# Swaps in an antibody Fv against bacterial phosphoglycolate phosphatase

The target is a bacterial phosphoglycolate phosphatase: MLKNILFDFDGVILDSMPIRDFGFREIFKKFPQEQVEKLIEFHRKNGGLSRFVKIKYFFEEIRGEKISEEKILEIANTFSQIMKNELANKKYLIGQTLEFLKESNHNLHIVSGSEEKELQFLCEQLEISHLFISIHGSPTPKGKLVAELIEKQKYKKAETILIGDSINDYEASFENGIEFYGYNNSELQKFKYLTSFDPIWKLS

The starting Fv, with its heavy chain (HC) and light chain (LC) each numbered sequentially: VH: QVQLVQSGAEVKKPGSSVKVSCKASGGSLRGYAIGWVRQAPGQGLEWMGVILPIFGMADYPQRFQGRVTITADESTATAYMELRSLRSDDTAVYYCARGSLYGDDGIAYDYWGQGTLVTVSS VL: DIQMTQSPSSLSASVGDRVTITCRASDMEGYYHNWYQHKPGEAPKLLIYSIDYLETGVPSRFSGSGSGTDFTLTINNLQPEDFATYYCQQQGYFTSSFGGGTKVEIK

In silico complex, binder last:
């Protein structure tokens, strides 16, 4: 009997991909368009990797030039400001996910690669914090977040699932011996995969 | 559970080179950075550099720039550290360590290989 | 390269003591600090990441604190298994530097 559901945030609760695409295009708008589009392709294939890795990739792999740690931090802070201004719009909440969250009697948690304080603030601005028992993010890696959550709550692994849109979510599930369901990413259809929440209701 | 398994101990002559391997068993290198750290007898830990296997590039501290090459083969989940122009003060235990590239914060090395003793003597 | 000054280089303590180890980094705003434990014959072990987050399985008697360039590891109620060498690490997103280490010895 399913009791506990861990959710990734981006791509599962909030449709943040268009906003992230915009953010990367905006901070790199002075660079050749073909280079920025290569970054967008990398970003879409690697949704779980930090923005710092993606910025490093842009300069060092796509452009072939070294970038200092200080400059990466500066650019990442600019990206965060752009994202903060755009992400707090309720229109980006994924409607069928939101409806499930509002009707669910499960124990609901967020486990995300996003910085925890920023994530908690964003969820408050989106007025969805009250739907979750807890909201977790970086710097703790997702696999450890899941492990710590299960232990703290004394959850049974057989009653707990993780729903995510990236391979990082699958890896966190596998490391912890809980079932994974892919969502909103066709490359995850090789795993158990949701196109709606009807299957989750049947597990209850 | 991921294990980092390093190649065995080596004895080298001054002026030669050494290449230490670090294989991630039970896992992939894709979402992780692999760092290299050494400890000479009676000394502290010394960071030698890092590679992101998803990239083709590594970063090194200035004192190792030009003497060390760190590489990775994602298909075999193996990283390598080559130290050239060996001197007697390069005698040390060499560790590989991994840190996650997921999330918004810096890398912390949460899992370490068993270490590889490299002895440089004439 | 990042430079780290860790003090003291060694200290003697008894079981039950409170031990404080400090680390000063170059002025690297926005960087994170980690702490590692290293015992002879073993690989280093992550204790604290990002200033004050405990790694899984690390006892709550360990704590980290600090800001700017000054960082502290505190061990309360020192136990026999805590006699080891401790290293601070300043971590950028990719590059790193370790402090010189603090050997904690039984008095």
């Amino acid at each position: 009997m399913l009791k506990n559901i861990l959710f990734d945030f981006d791509g599962v609760i909030l449709d943040s991909m268009p906003i992230r695409d915009f953010g990367f295009r905006e901070i790199f708008k002075k660079f050749p368009q073909e280079q920025v589009e290569k970054l967008i392709e990398f970003h879409r294939k690697n949704g779980g990797l930090s923005r710092f890795v993606k910025i490093k990739y842009f300069f060092e792999e796509i452009r072939g030039e070294k970038i200092s740690e200080e400059k990466i931090l500066e650019i990442a802070n600019t990206f965060s400001q752009i994202m903060k201004n755009e992400l707090a719009n309720k229109k980006y909440l994924i409607g069928q996910t939101l409806e499930f969250l509002k009707e669910s009697n499960h124990n609901l948690h967020i486990v995300s690669g996003s910085e925890e304080k920023e994530l908690q603030f964003l969820c408050e601005q989106l007025e969805i914090s009250h739907l979750f028992i807890s909201i977790h993010g970086s710097p703790t890696p997702k696999g450890k977040l899941v492990a710590e959550l299960i232990e703290k709550q004394k959850y049974k692994k057989a009653e707990t699932i993780l729903i995510g849109d990236s391979i990082n979510d699958y890896e966190a599930s596998f490391e912890n011996g809980i079932e994974f369901y892919g969502y909103n990413n066709s490359e995850l259809q090789k795993f158990k995969y949701l196109t709606s929440f009807d299957p989750i209701w049947k597990l209850s | 559970q991921v294990q980092l398994v390093q190649s065995g101990a080596e004895v080298k002559k001054p002026g030669s080179s050494v290449k230490v391997s670090c294989k991630a068993s039970g896992g992939s290198l894709r979402g992780y950075a692999i760092g290299w750290v050494r400890q000479a007898p009676g000394q502290g830990l010394e960071w030698m550099g890092v590679i992101l296997p998803i990239f083709g590039m590594a970063d090194y501290p200035q004192r190792f720039q030009g003497r060390v090459t760190i590489t990775a083969d994602e298909s075999t989940a193996t990283a390598y550290m080559e130290l050239r122009s060996l001197r007697s003060d390069d005698t040390a235990v060499y560790y590989c360590a991994r840190g996650s590239l997921y999330g918004d914060d810096g890398i912390a090395y949460d899992y370490w290989g068993q270490g590889t003793l490299v002895t440089v003597s004439s | 390269d990042i430079q780290m000054t860790q003090s003291p280089s060694s200290l003697s303590a008894s079981v039950g003591d409170r031990v404080t180890i400090t680390c000063r980094a170059s002025d690297m705003e926005g960087y994170y600090h980690n702490w590692y434990q290293h015992k002879p014959g073993e690989a280093p072990k992550l204790l604290i990441y990002s200033i004050d987050y405990l790694e899984t399985g690390v006892p709550s008697r360990f704590s980290g604190s600090g800001s700017g360039t000054d960082f502290t590891l505190t061990i309360n109620n020192l136990q026999p298994e805590d006699f080891a060498t401790y290293y601070c690490q300043q971590q950028g997103y990719f590059t790193s530097s370790f402090g010189g280490g603090t050997k904690v010895e039984i008095k």

Every structure and binding effect described here is computed, not measured.

## Step 1: LC E29D

Swapping LC E29 in CDR-L1 for aspartate leaves predicted affinity about level with the parent sequence, meaning the best design so far. Either acid only grazes target L73, so there is little contact to lose. A swap is carried forward only if it comes out ahead, and this one is dropped.

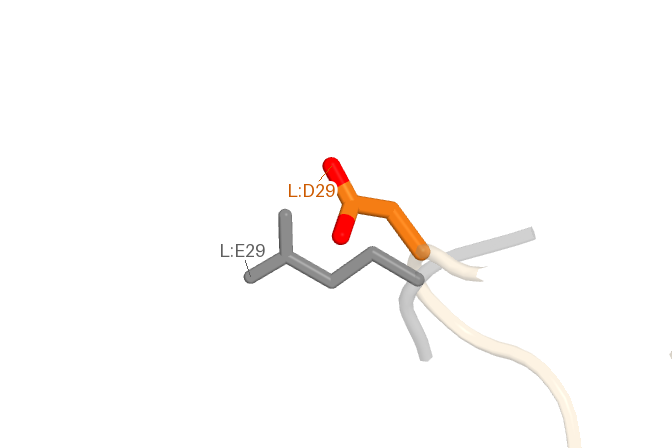
LC E29D, with the old side chain gray and the new one orange; target residues, blue in other close-ups, are too distant to appear. In every panel, a dashed line is a polar contact in that particular model; some don't hold up in repeat predictions, and the text doesn't count them.

## Step 2: HC M57T

HC M57T, in CDR-H2, ties with the parent sequence in the prediction. Methionine rests against target E60, whereas the shorter threonine meets target K56. Elsewhere, the salt bridge from HC D110 to target K144 and the hydrogen bond from LC T56 to target E148 disappear without evident cost.

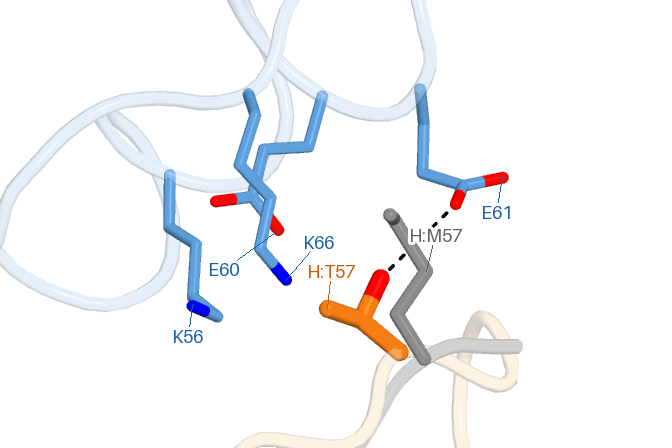
HC M57T beside target K56, E60, E61 and K66.

## Step 3: LC T56Q

Predicted affinity holds steady with LC T56Q in CDR-L2. Glutamine gives up threonine's hydrogen bond to target E148 and only brushes target K144 and A147, suggesting that the bond contributes little.

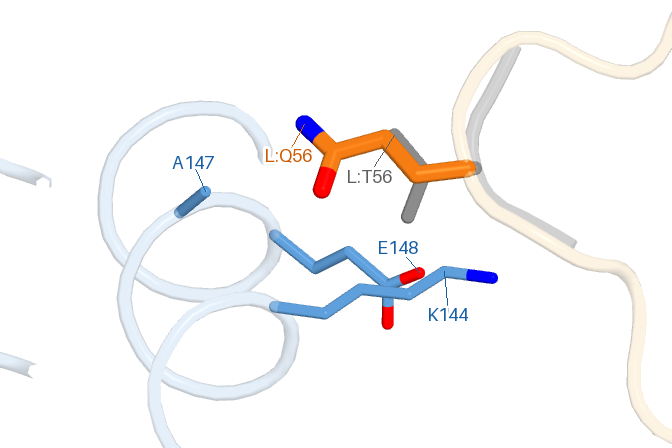
LC T56Q with target K144, A147 and E148.

## Step 4: HC M57N

HC M57N makes no appreciable difference to predicted affinity. Asparagine keeps methionine's contact with target E60 and adds a hydrogen bond to it. Losses elsewhere, including the salt bridges from HC D110 and LC E55 to target K144, may offset that gain.

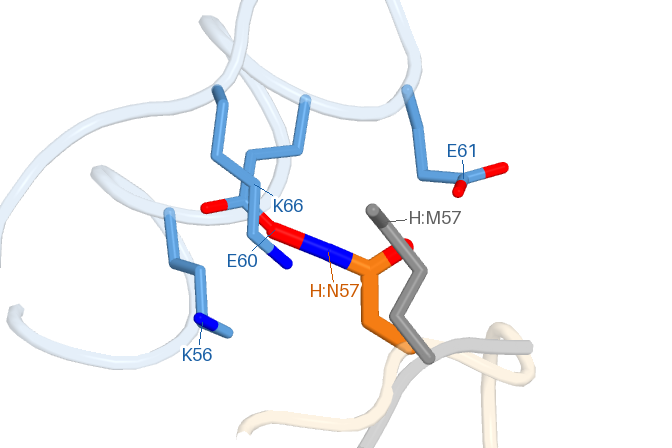
HC M57N among target K56, E60, E61 and K66.

## Step 5: HC D105E

With HC D105E in CDR-H3, predicted affinity is essentially unchanged. Both acids lie against target P139. The longer glutamate loses the hydrogen bond to target S138 and brings its negative charge close to that of target E115, though neither change registers as a penalty.

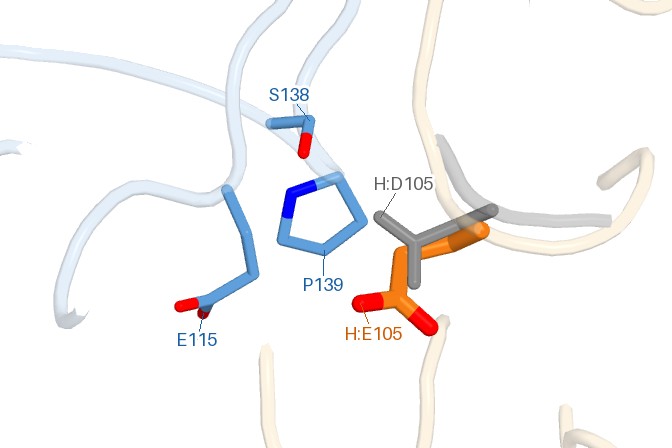
HC D105E next to target E115, S138 and P139.

## Step 6: LC T56Y

LC T56Y comes out even in the prediction. In place of threonine's hydrogen bond to target E148, tyrosine lies along target A147, E148 and E151 and hydrogen-bonds to the last. With threonine, glutamine and tyrosine all faring alike, the position appears tolerant.

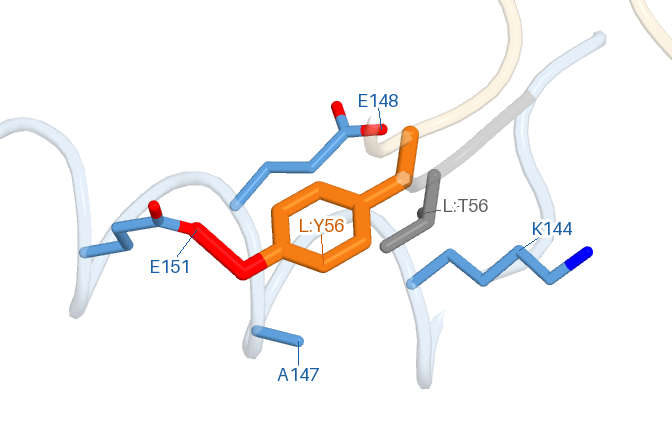
LC T56Y with target K144, A147, E148 and E151.

## Step 7: LC G30L

LC G30L, in CDR-L1, has a neutral effect on predicted affinity. Glycine's faint contact with target L73 becomes a faint leucine contact with target E69. Other contacts shift both ways: the LC L54 backbone gains a hydrogen bond to target K144, for example, while HC D105 loses its bond to target S138.

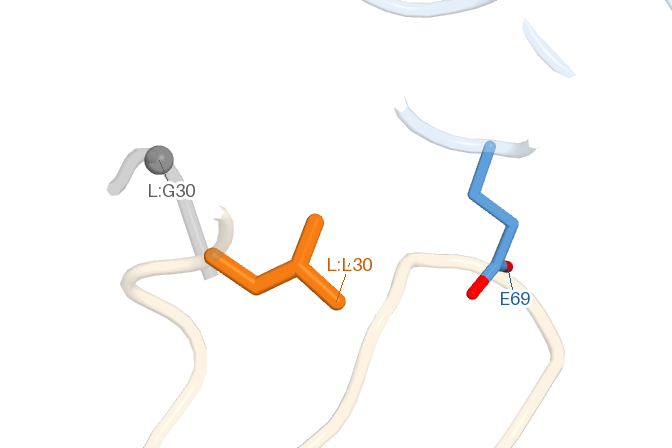
LC G30L near target E69, with the old binder superimposed on the new pose.

## Step 8: LC G30D

Predicted affinity hardly moves with LC G30D. Aspartate, like glycine, only skims target L73. The position seems too peripheral for either a hydrophobic or an acidic side chain to matter much.

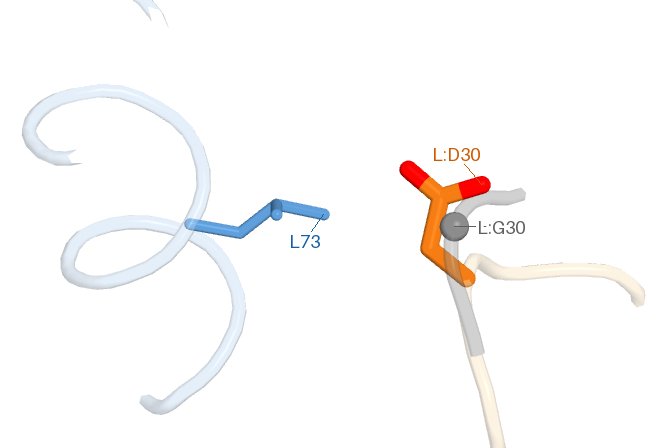
LC G30D near target L73.

## Step 9: HC G56K

HC G56K, in CDR-H2, finishes level with the parent sequence in the prediction. Neither glycine nor lysine holds a steady contact with the target, so the added positive charge finds no lasting partner there.

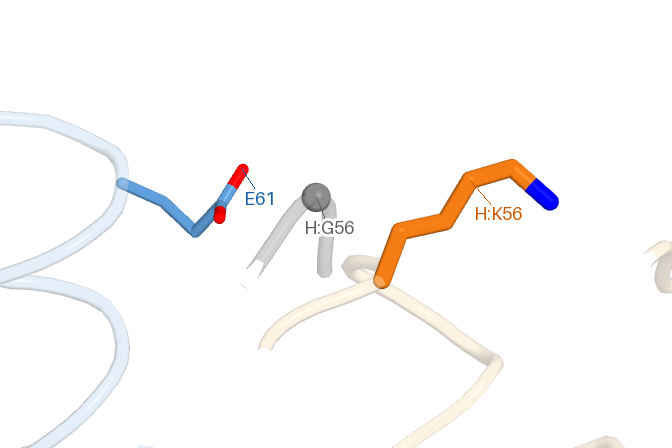
HC G56K and target E61.

## Step 10: LC F94E

Predicted affinity decreases sharply with LC F94E in CDR-L3. Phenylalanine nestles among target F52, V53, K56, E69 and I72. Glutamate keeps the backbone hydrogen bond to target E69 and forms a salt bridge with target K56, but surrenders that packing. HC D59 also loses its salt bridges to target K56 and K66.

A new ion pair is probably poor compensation for removing a ring from a largely hydrophobic patch, especially when the lysine already had a partner.

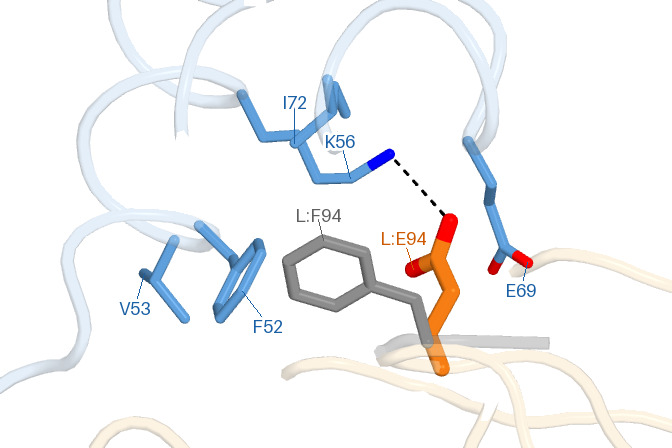
LC F94E amid target F52, V53, K56, E69 and I72.

## Step 11: LC F94W

LC F94W comes out behind in the prediction. Tryptophan retains most of phenylalanine's contacts and adds a hydrogen bond to target E69, but no longer sits against target V53. The setback is smaller than with glutamate, suggesting that aromatic character helps while the larger ring fits less well. The parent sequence keeps phenylalanine.

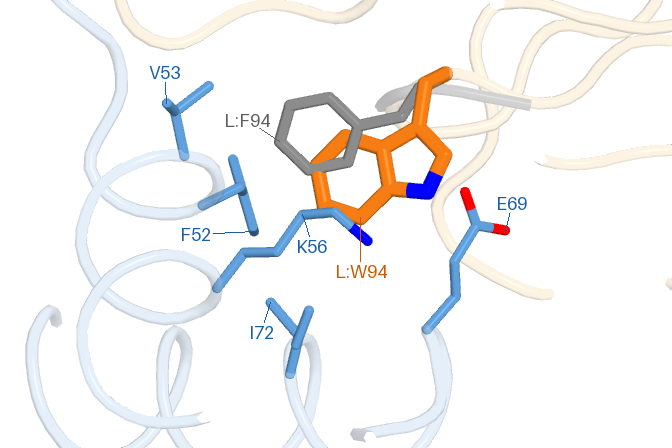
LC F94W amid target F52, V53, K56, E69 and I72.

## Step 12: HC Y102N

Predicted affinity is lower with HC Y102N in CDR-H3. Tyrosine covers target G48, L49 and N168, whereas asparagine makes only glancing contact with target G48, L49 and S50. The small amide probably cannot span from that loop to the helix bearing N168. A new contact between HC L101 and target L49 does not make up the difference, and tyrosine stays.

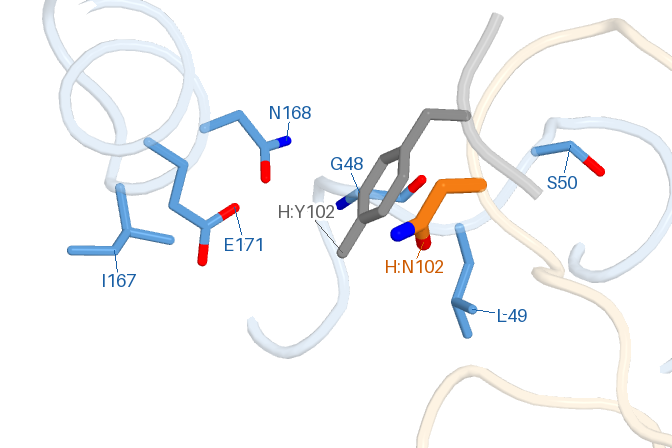
HC Y102N with target G48, L49, S50, I167, N168 and E171.

## Step 13: LC T95L

LC T95L, in CDR-L3, leaves predicted affinity about where it was. Both residues lean on target E69 and hydrogen-bond to it through their backbone. A main-chain bond can survive a change of side chain, which may explain the tolerance.

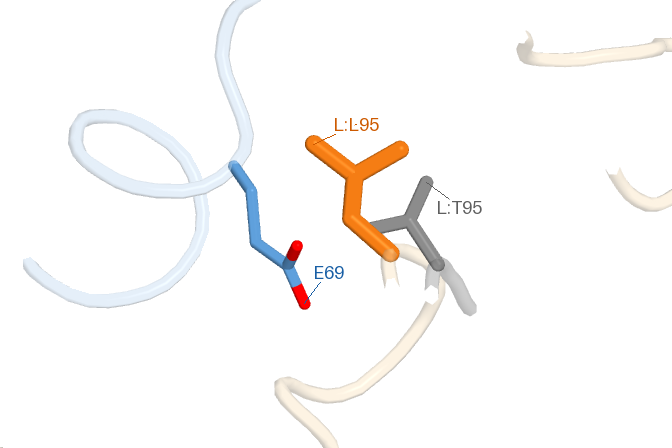
LC T95L beside target E69.

## Step 14: LC G92H

LC G92H, in CDR-L3, comes out far behind in the prediction and is discarded. Glycine has only slight contact with target E69, and the histidine variant cannot be placed reliably on the target, so contacts do not explain the result. The loop may need glycine's small size or backbone freedom to position LC Y93 and LC F94.

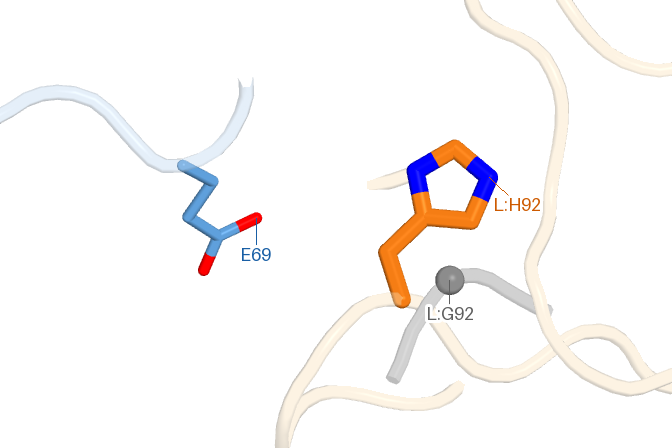
LC G92H and target E69.

## Step 15: HC F55I

Predicted affinity is much the same after HC F55I in CDR-H2. Isoleucine preserves phenylalanine's contacts with target V53, K56 and Y57, and trades target E61 for F42. A branched hydrophobic side chain apparently serves as well as a ring here.

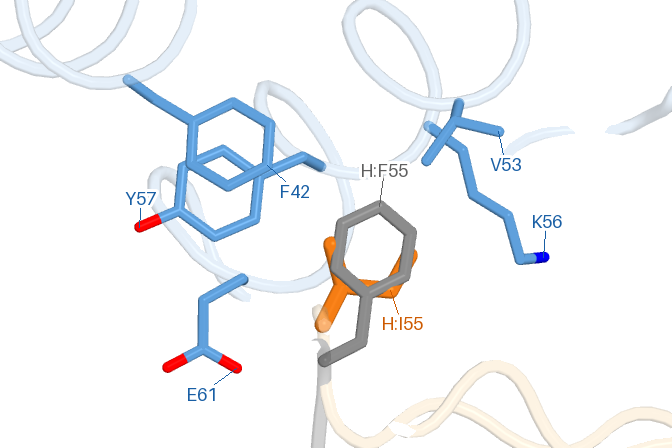
HC F55I among target F42, V53, K56, Y57 and E61.

## Step 16: HC D105S

Predicted affinity increases with HC D105S. Serine stays against target P139, although aspartate's hydrogen bond to target S138 is absent from this model. A plausible reason for the gain is the removal of negative charge near target E115, which fits the lack of benefit from glutamate in step 5. The swap joins the parent sequence.

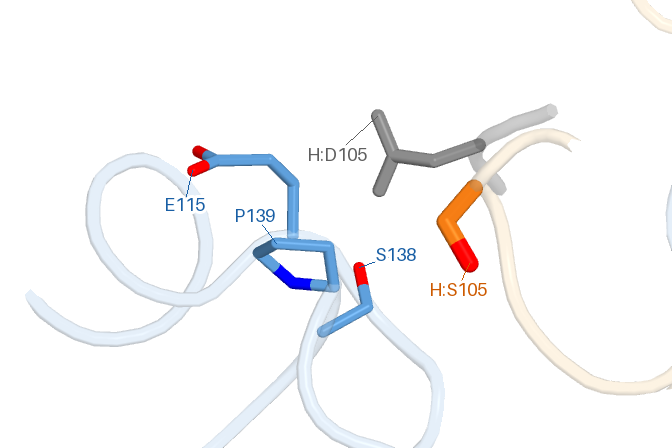
HC D105S next to target E115, S138 and P139.

## Step 17: HC I107N

HC I107N, in CDR-H3, gives higher predicted affinity than the parent sequence carrying HC D105S, and is kept. Isoleucine has no steady target contact, and asparagine only lightly touches target P139 and P141. Nearby, HC D104 settles against target S114 and E115, though it also nears the like charge of target E118. The benefit may be indirect, through the shape of the loop, but the contacts leave this uncertain.

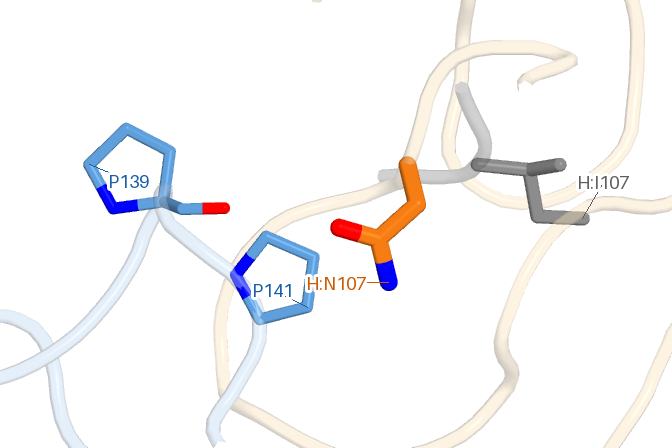
HC I107N near target P139 and P141.

## The resulting design

The best design overall is HC D105S + HC I107N, which comes out ahead of the start in the prediction. Its interface is modelled with confidence, and in this model HC S105 does hydrogen-bond to target S138.

Its sequence is: VH: QVQLVQSGAEVKKPGSSVKVSCKASGGSLRGYAIGWVRQAPGQGLEWMGVILPIFGMADYPQRFQGRVTITADESTATAYMELRSLRSDDTAVYYCARGSLYGDSGNAYDYWGQGTLVTVSS VL: DIQMTQSPSSLSASVGDRVTITCRASDMEGYYHNWYQHKPGEAPKLLIYSIDYLETGVPSRFSGSGSGTDFTLTINNLQPEDFATYYCQQQGYFTSSFGGGTKVEIK

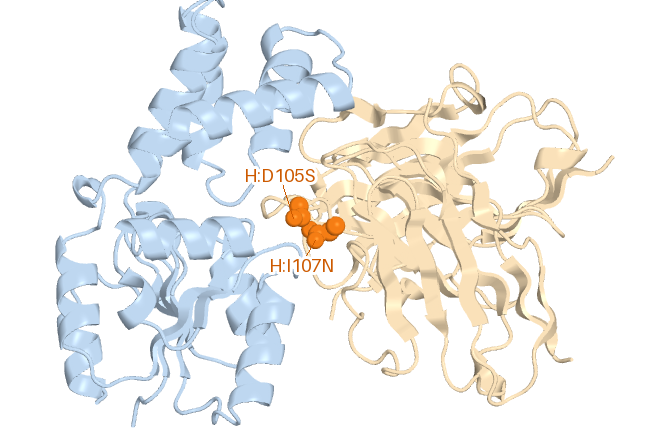
The whole final complex, with the target pale blue, the binder pale orange and the side chains of HC D105S + HC I107N as orange spheres.

## What this target wants from a binder

The predictions favor aromatic anchors: phenylalanine at LC 94 against target F52, V53 and I72, and tyrosine at HC 102 across target G48, L49 and N168. They also favor keeping glycine at LC 92. At HC 55, either phenylalanine or isoleucine supplies hydrophobic contact. Near target P139, they prefer small, neutral, polar residues: serine at HC 105 and, alongside it, asparagine at HC 107.

The final model also has salt bridges from HC D59 to target K56 and K66, HC D104 to target R51, and LC E55 to target K144, although no swap tests these acids directly. LC 29, 30, 56 and 95 and HC 56 and 57 accept the swaps tried without predicted gain.

The changes to avoid, according to the predictions, are above all glutamate at LC 94 and histidine at LC 92, followed by tryptophan at LC 94 and asparagine at HC 102. They favor preserving a well-fitted ring over trading it for an extra hydrogen bond or salt bridge.